A tryptophan at the end of a helix marks this site on an ArsR family transcriptional regulator from Aeromonas. Valines and acidic residues precede it, and a loop follows. The binder is an antibody Fv, with heavy (HC) and light (LC) chains each numbered sequentially.

Target: MSGKEFVLEDQRLIILKELKDQNGYETNDSILDVVLESWGHRISRDAVRTQICWLEEQNLVTTRTMGEYLIAKLTSRGFDVAKGDATVPGVKKPRPE

Starting design: VH: QVQLVQSGAEVKKPGSSVKVSCKASGGTSSDYDRHWVRQAPGQGLEWMGIILLSRGSTYYNQRFKGRVTITADESTSTAYMELSSLRSEDTAVYYCARRPPFHRNTRLPGVWGQGTLVTVSS VL: DIVMTQTPLSLSVTPGQPASISCRSSQSIPPYLGKILLHWYLQKPGQSPQLLIYEVSNRFSGVPDRFSGSGSGTDFTLKISRVEAEDVGVYYCMQSKKLQPTFGQGTKLEIK

Modelled complex:
Amino acid sequence: MSGKEFVLEDQRLIILKELKDQNGYETNDSILDVVLESWGHRISRDAVRTQICWLEEQNLVTTRTMGEYLIAKLTSRGFDVAKGDATVPGVKKPRPE
Amino acid sequence: QVQLVQSGAEVKKPGSSVKVSCKASGGTSSDYDRHWVRQAPGQGLEWMGIILLSRGSTYYNQRFKGRVTITADESTSTAYMELSSLRSEDTAVYYCARRPPFHRNTRLPGVWGQGTLVTVSS
Amino acid sequence: DIVMTQTPLSLSVTPGQPASISCRSSQSIPPYLGKILLHWYLQKPGQSPQLLIYEVSNRFSGVPDRFSGSGSGTDFTLKISRVEAEDVGVYYCMQSKKLQPTFGQGTKLEIK
Repeated sequence: MSGKEFVLEDQRLIILKELKDQNGYETNDSILDVVLESWGHRISRDAVRTQICWLEEQNLVTTRTMGEYLIAKLTSRGFDVAKGDATVPGVKKPRPE
Repeated sequence: QVQLVQSGAEVKKPGSSVKVSCKASGGTSSDYDRHWVRQAPGQGLEWMGIILLSRGSTYYNQRFKGRVTITADESTSTAYMELSSLRSEDTAVYYCARRPPFHRNTRLPGVWGQGTLVTVSS
Repeated sequence: DIVMTQTPLSLSVTPGQPASISCRSSQSIPPYLGKILLHWYLQKPGQSPQLLIYEVSNRFSGVPDRFSGSGSGTDFTLKISRVEAEDVGVYYCMQSKKLQPTFGQGTKLEIK
């Protein structure tokens, strides 16, 4: 597994955990960009959207568009992955709680 | 050793605005974030917001939404906090802070400015 | 918002004696990316806050080993094994699990 793959897996877990922490289990790509940047992942808003779309392809989130914003919302499976109760290849495993 | 130096004390009337500056100097660790925290006389600490300097991304305490604006000039390593529609309750010492040197986590204020007293009185 | 409640709000300690400060959160603070984002600050009289302990139990640079932190879930503790005169001030816990961090109300430590 390459260093880039480890970084992407970390970004995806951060997105899922933040969605779990948000009211309604959803937020927009602009907030997720701030969250990722706060953890040292300085990636473009377009790169954030790419990760959100990847998560949607895995049925971990659903998306909708609102103006210039892409809204991501956890599915029940996405919630389980964020919590550490399920695993998906391409998402970093959280440490046992 | 990184230092944060803030602008001087201010006395303001209700309804006006105040803009406090916070300049980083020294040290070898990248300047990346700036938090703002206030402390009313005899009270605890209240977080106001953060700016991430590379893109100017901000996030605010919802209590202050609409009244606080945090900006930065990355070229001078200076952040600014502007609080509008001042009330007597806004009398406080206003601190800026940033992550400790060589820590990745910008959610951890570790280096603090000296504080700026803003007094709001009629 | 996660509310952080500290006990006691004030304590007076004879030099050389231990002190213990409790911080309780209104929500669990589980590991986030392998780290429990609960921190302790000291504000000495007339000074800015200074970071004391980060991520529950890690002493910040220059902090004496008489300071230790522990806890998990909703319950966290700061201990000073032998209080010294320079330890006077107000101690705050802070969570940064959420993007908006919150502080406890503070615990004032005085020398008896």

At the start, the first LC loop and third HC loop surround that tryptophan, Trp39, while the second HC loop meets target Asp33, Glu37 and Ser38. Each variant is compared with the template, the best design up to that point. All structures and binding outcomes here are computed, not measured.

## Variant 1: LC p.Leu99Ala

Leu99, in the third LC loop, rests against target Val34. In this model, p.Leu99Ala appears to leave the antibody far worse at binding. No reliable arrangement of the complex emerges, but a lone methyl group probably cannot cover the nonpolar surface that leucine reaches.

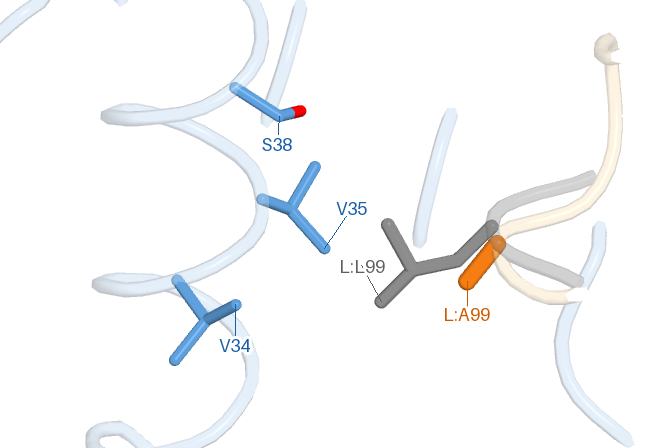
LC p.Leu99Ala beside target Val34, Val35 and Ser38, with the old side chain gray, the new one orange and target residues blue. Each close-up shows one of several predicted models, with close polar atoms joined by dashes; the text follows the consensus of the predictions, so the two can differ.

## Variant 2: LC p.Lys97Arg

In the same loop, LC Lys97 forms a salt bridge with target Asp21. Against the template, p.Lys97Arg likely loses on predicted binding. Its contacts are uncertain. Since the charge is conserved, the longer reach or broader tip of arginine may be responsible.

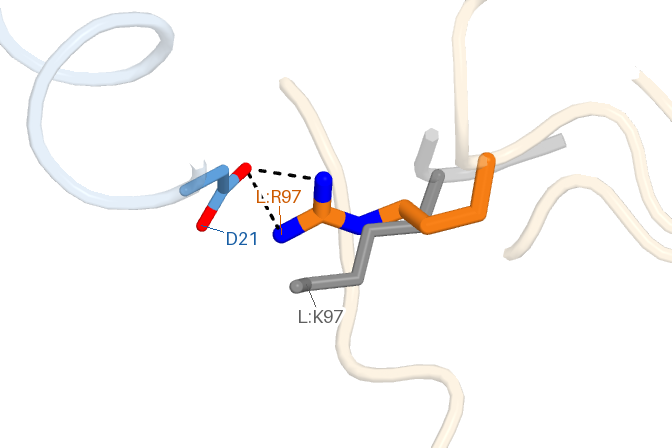
LC p.Lys97Arg with target Asp21.

## Variant 3: HC p.Leu52Phe

Leu52, in the second HC loop, lies against target Glu37 and Ser38. The p.Leu52Phe variant is predicted to bind far better and becomes the template. The ring keeps both partners, while HC Tyr59 gains contact with target Val34 and HC Ser54 loses its hydrogen bond to Glu37. A broader side chain plausibly fits this face of the helix closely enough to outweigh the lost bond.

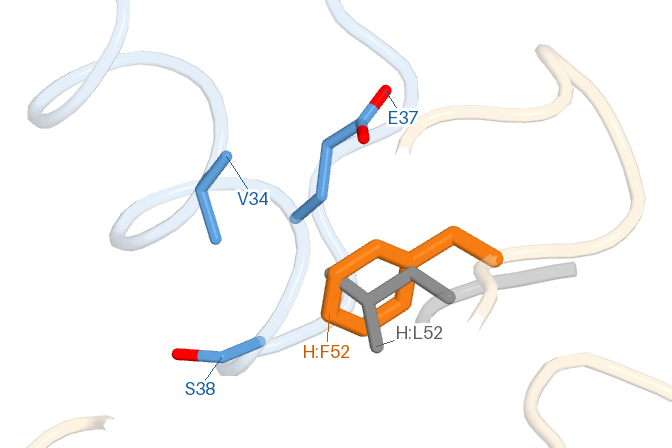
HC p.Leu52Phe with target Val34, Glu37 and Ser38.

## Variant 4: HC p.Arg107Gln

Arg107, in the third HC loop, pairs with target Glu18 in the starting design; in the present template it hydrogen-bonds to Ser38 and leans on Trp39. With p.Arg107Gln, computed binding falls far below the template's. The variant cannot be placed on the target with confidence. Glutamine can also donate hydrogen bonds, so that ability alone seems insufficient.

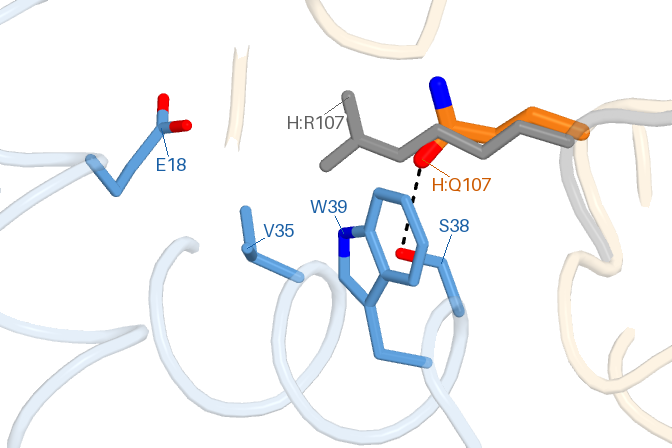
HC p.Arg107Gln with target Glu18, Val35, Ser38 and Trp39.

## Variant 5: HC p.Arg107Tyr

Tyrosine now replaces the same HC arginine beside target Ser38 and Trp39. In the model, p.Arg107Tyr appears to weaken binding greatly. No dependable structure shows where the ring goes, but in this template an aromatic face and a hydroxyl apparently do not make up for arginine.

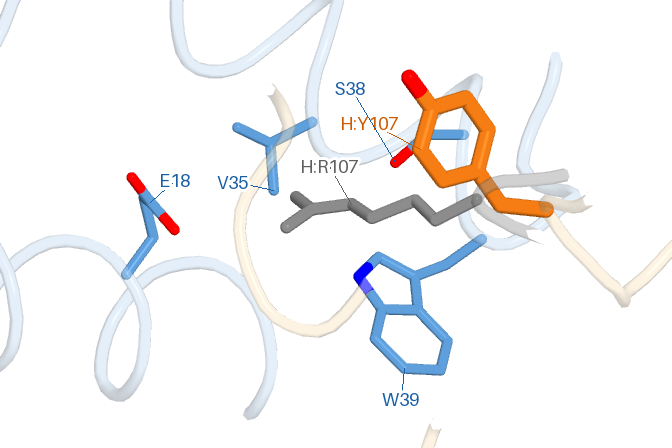
HC p.Arg107Tyr with target Glu18, Val35, Ser38 and Trp39.

## Variant 6: LC p.Tyr32Phe

Tyr32, in the first LC loop, touches target Lys17, Asp21 and Trp39 and hydrogen-bonds to Glu18. Against the template, p.Tyr32Phe likely wins on predicted binding, and it is carried forward. Phenylalanine lies against Lys17, Glu18 and Trp39 without the hydrogen bond. The ring seems to be the useful part: a hydroxyl at an interface must shed water, and its bond may not repay that cost.

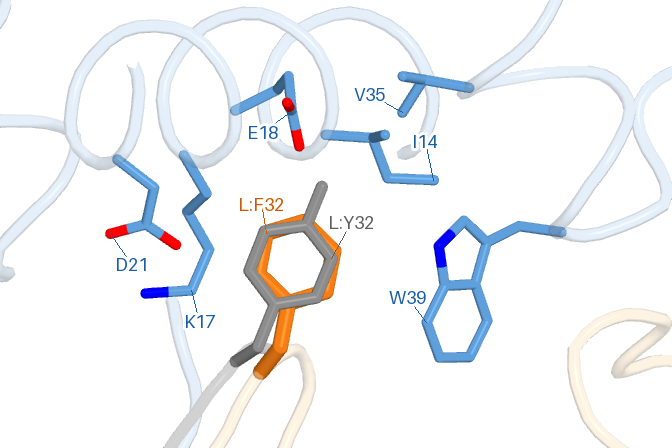
LC p.Tyr32Phe with target Lys17, Glu18, Asp21 and Trp39.

## Variant 7: LC p.Leu37Met

LC Leu37 is another neighbor of target Trp39. The p.Leu37Met variant is expected to bind less well than the template. Methionine still reaches Trp39, but LC Phe32 loses contact with target Glu18, and HC Arg55 loses its packing against Ile43 and Ser44. Branched leucine may seat the antibody more precisely than a flexible chain does.

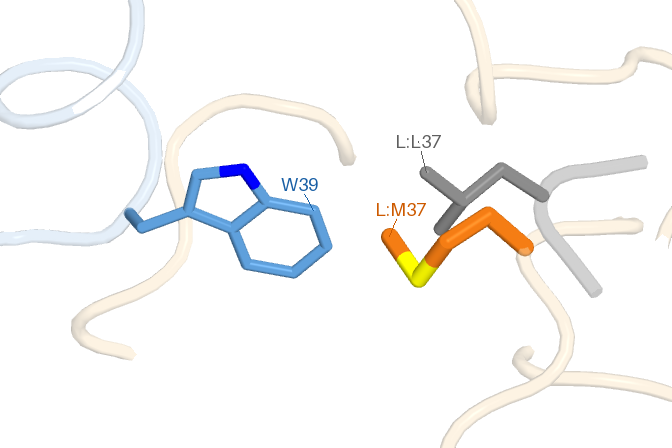
LC p.Leu37Met with target Trp39.

## Variant 8: LC p.Pro31Asp

LC Pro31 only grazes Glu97, the target's last residue. With p.Pro31Asp, modelled binding drops sharply relative to the template. Aspartate gains a salt bridge to target Arg95, yet LC Phe32 and HC Arg55 lose the same packing as in the preceding variant. Proline may hold the first LC loop in a shape worth more than a peripheral charge pair.

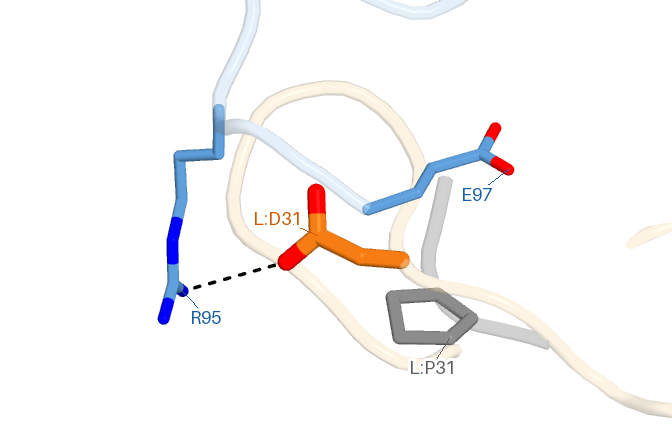
LC p.Pro31Asp with target Arg95 and Glu97.

## Variant 9: LC p.Leu99Phe

In this template, LC Leu99 covers target Val34 and Val35. In the model, p.Leu99Phe appears to make the antibody a much poorer binder. The ring meets Val34 and Ser38 but leaves Val35. HC Arg55 loses its packing against target Ile43 and Ser44, and HC Ser57 its hydrogen bond to Glu37, suggesting that the added bulk shifts the wider interface.

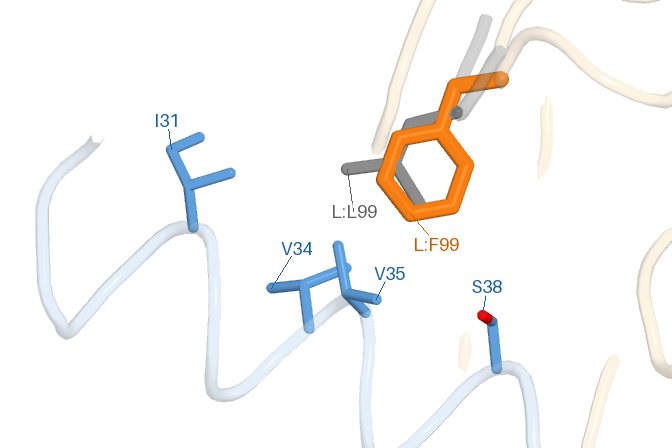
LC p.Leu99Phe with target Ile31, Val34, Val35 and Ser38.

## Variant 10: HC p.Arg107Tyr

This mutation recurs on a template that now carries LC Phe32, with HC Arg107 hydrogen-bonded to target Ser38. Here p.Arg107Tyr likely ties on predicted binding, and the template keeps arginine.

Tyrosine rests against Ser38. HC Arg104 gains a hydrogen bond to target His41, and LC Lys97 gains a salt bridge to Glu18 and packing against Asp21. In exchange, HC Tyr32 loses its bond to the Glu37 backbone, and HC Arg55 its bonds to Glu37 and the Ile43 backbone. These changes may roughly cancel. Only LC position 32 separates this design from variant 5, so tolerance of tyrosine seems to depend on the other chain.

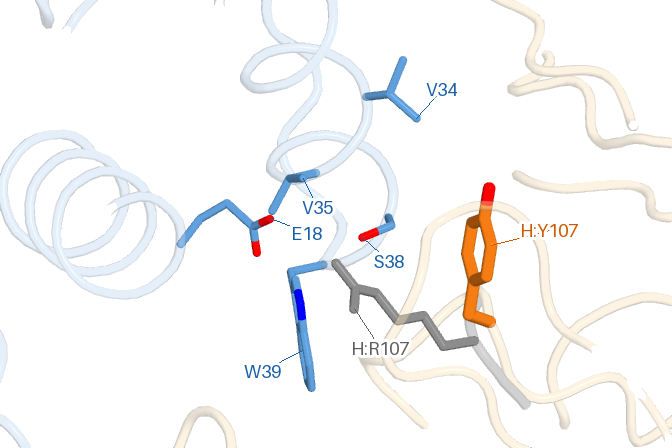
HC p.Arg107Tyr with target Glu18, Val34, Val35, Ser38 and Trp39.

## Variant 11: LC p.Phe32Val

LC Phe32 spans target Lys17, Glu18 and Trp39. The p.Phe32Val variant is predicted to bind more weakly than the template. Valine retains only Trp39, and HC Arg104 loses its salt bridge to target Asp10. The short side chain probably cannot cross from the tryptophan to the neighboring helix as a ring can.

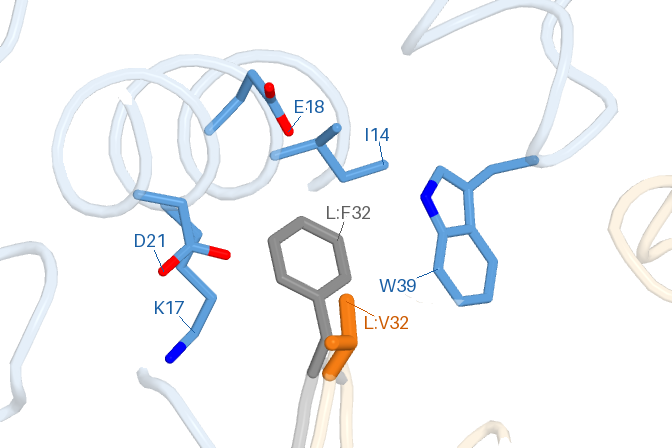
LC p.Phe32Val with target Lys17, Glu18 and Trp39.

## Variant 12: HC p.Thr58Phe

HC Thr58 has only marginal contact with target Val34. With p.Thr58Phe, computed binding is down from the template. The ring comes no more fully into contact, while HC Tyr59 loses Val34 and LC Leu99 loses Val35. The effect is probably indirect, perhaps through a change in the second HC loop.

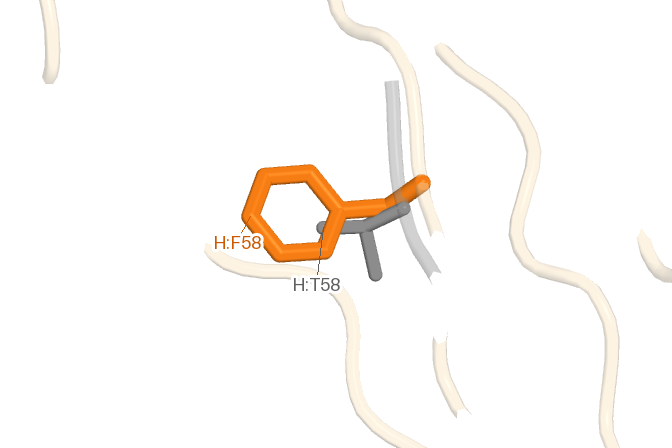
HC p.Thr58Phe, with no target residue near enough to be drawn.

## Variant 13: HC p.Arg55Met

HC Arg55 forms salt bridges with target Asp33 and Glu37, hydrogen-bonds to the Ile43 backbone, and lies along Ile43 and Ser44. In this model, p.Arg55Met appears to improve binding, and the variant becomes the template. Methionine gives up those polar bonds and settles against Glu37, Arg42, Ile43 and Ser44, while HC Ser54 also gains contact with Arg42. Exposed salt bridges often contribute little because water competes for the charges, and a neutral chain may sit more easily beside positive Arg42.

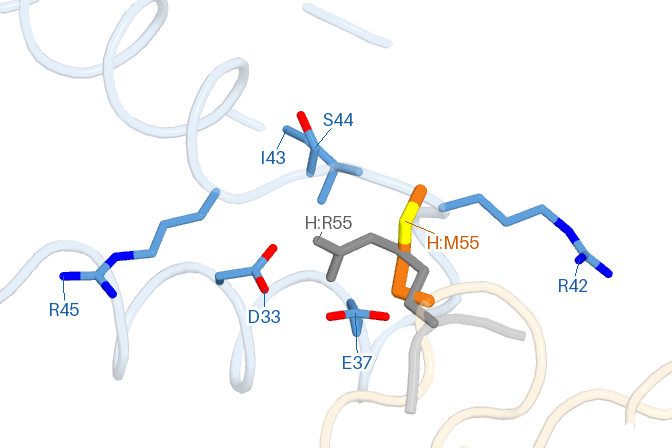
HC p.Arg55Met with target Asp33, Glu37, Arg42, Ile43 and Ser44.

## Variant 14: LC p.Leu99Val

LC Leu99 still sits on target Val34 and Val35. Against the template, p.Leu99Val likely loses on modelled binding. Valine merely brushes both residues; HC Arg107 gains packing against target Ser38, but HC Tyr32 loses its packing against Glu37. Taken with alanine and phenylalanine, this suggests a patch that selects for leucine's length and shape.

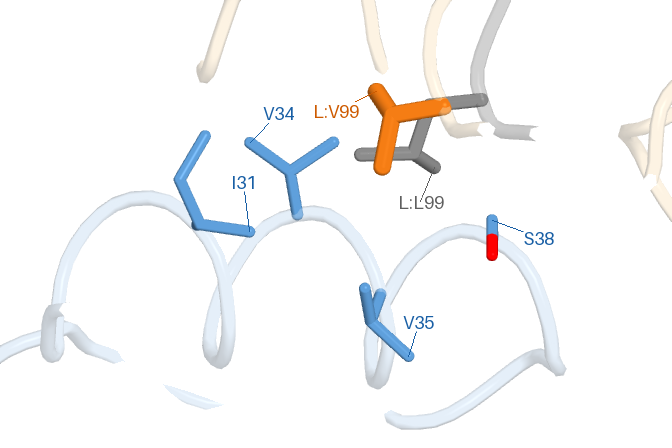
LC p.Leu99Val with target Ile31, Val34, Val35 and Ser38.

## Variant 15: HC p.Arg107Thr

HC Arg107 retains its hydrogen bond to target Ser38 in the current template. The p.Arg107Thr variant is expected to bind far worse. Its contacts cannot be assigned reliably, although threonine may be too short to occupy the space that arginine fills.

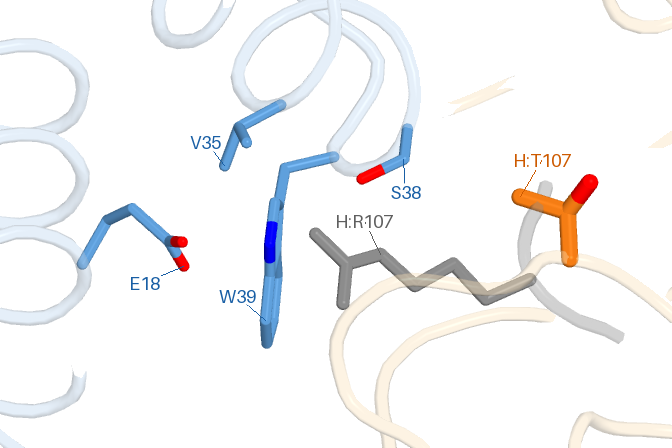
HC p.Arg107Thr with target Glu18, Val35, Ser38 and Trp39.

## Variant 16: HC p.Arg107Ser

Serine puts a hydroxyl on an unbranched side chain in place of the same HC partner of target Ser38. With p.Arg107Ser, predicted binding is far below the template's, and the bound geometry is unresolved. Together with glutamine and threonine, this hints that size matters here, though the mixed tyrosine results suggest that size alone is not enough.

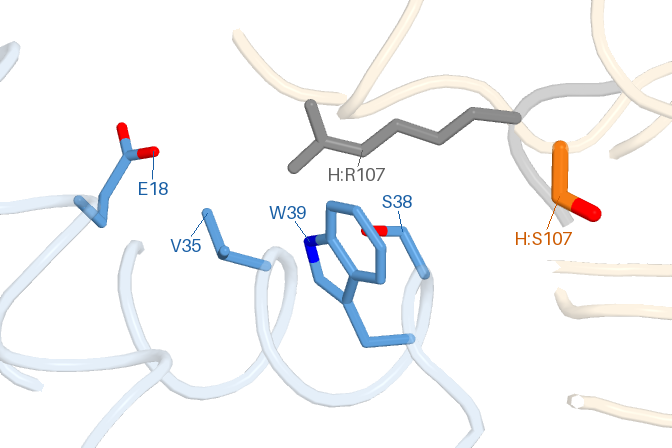
HC p.Arg107Ser with target Glu18, Val35, Ser38 and Trp39.

## Variant 17: HC p.Ser57Arg

HC Ser57 hydrogen-bonds to target Glu37. In this model, p.Ser57Arg appears to leave binding no better or worse, and serine stays. Arginine forms salt bridges with Asp33 and Glu37 and touches Val34. The cost of ordering and dehydrating a long charged chain may offset these gains, in keeping with the result at HC position 55.

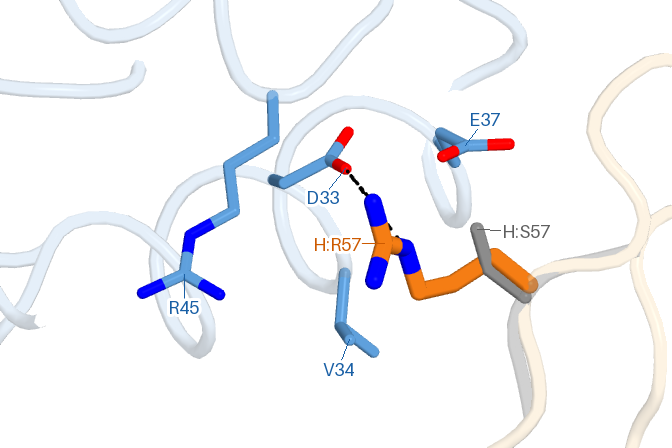
HC p.Ser57Arg with target Asp33, Val34, Glu37 and Arg45.

## What the predictions favor

The best design is variant 13, which carries HC p.Leu52Phe, HC p.Arg55Met and LC p.Tyr32Phe and is predicted to bind far better than the starting design.

Final design: VH: QVQLVQSGAEVKKPGSSVKVSCKASGGTSSDYDRHWVRQAPGQGLEWMGIIFLSMGSTYYNQRFKGRVTITADESTSTAYMELSSLRSEDTAVYYCARRPPFHRNTRLPGVWGQGTLVTVSS VL: DIVMTQTPLSLSVTPGQPASISCRSSQSIPPFLGKILLHWYLQKPGQSPQLLIYEVSNRFSGVPDRFSGSGSGTDFTLKISRVEAEDVGVYYCMQSKKLQPTFGQGTKLEIK

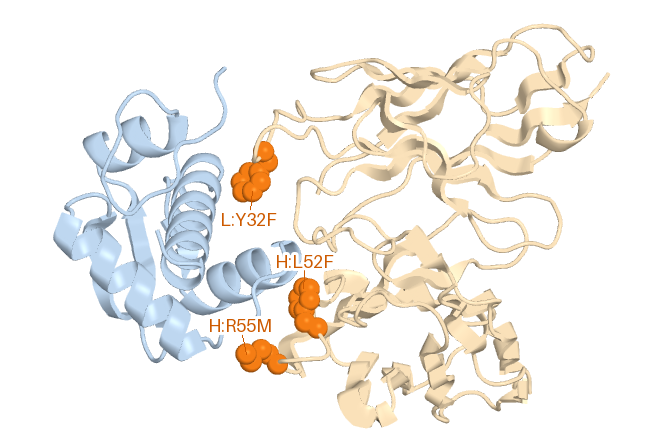
The final complex, with the target pale blue, the binder pale orange and side chains that differ from the start as orange spheres.

The predictions favor a largely nonpolar enclosure for target Trp39, built from LC Phe32, Leu33 and Leu37 and bordered by LC Lys35, HC Arg104 and HC Asn105. LC position 32 does best with a plain aromatic ring, and position 37 with leucine over methionine. Along the tryptophan's helix, target Val34 and Val35 favor leucine at LC 99, and Glu37 and Ser38 favor phenylalanine at HC 52. The following target loop, from Arg42 to Ser44, favors neutral methionine at HC 55.

Among the polar contacts, target Asp21 is better served by lysine than arginine at LC 97. Target Ser38 hydrogen-bonds to HC Thr106, which is untested, and to HC Arg107, which only tyrosine matches, and only in one template.

The predictions argue against smaller polar residues at HC 107, shrinking or enlarging LC Leu99, exchanging LC Pro31 for aspartate, and adding a ring at HC 58. Extra salt bridges are no guarantee of better computed binding on this surface, where the gains come from well-fitted nonpolar side chains at positions already in contact.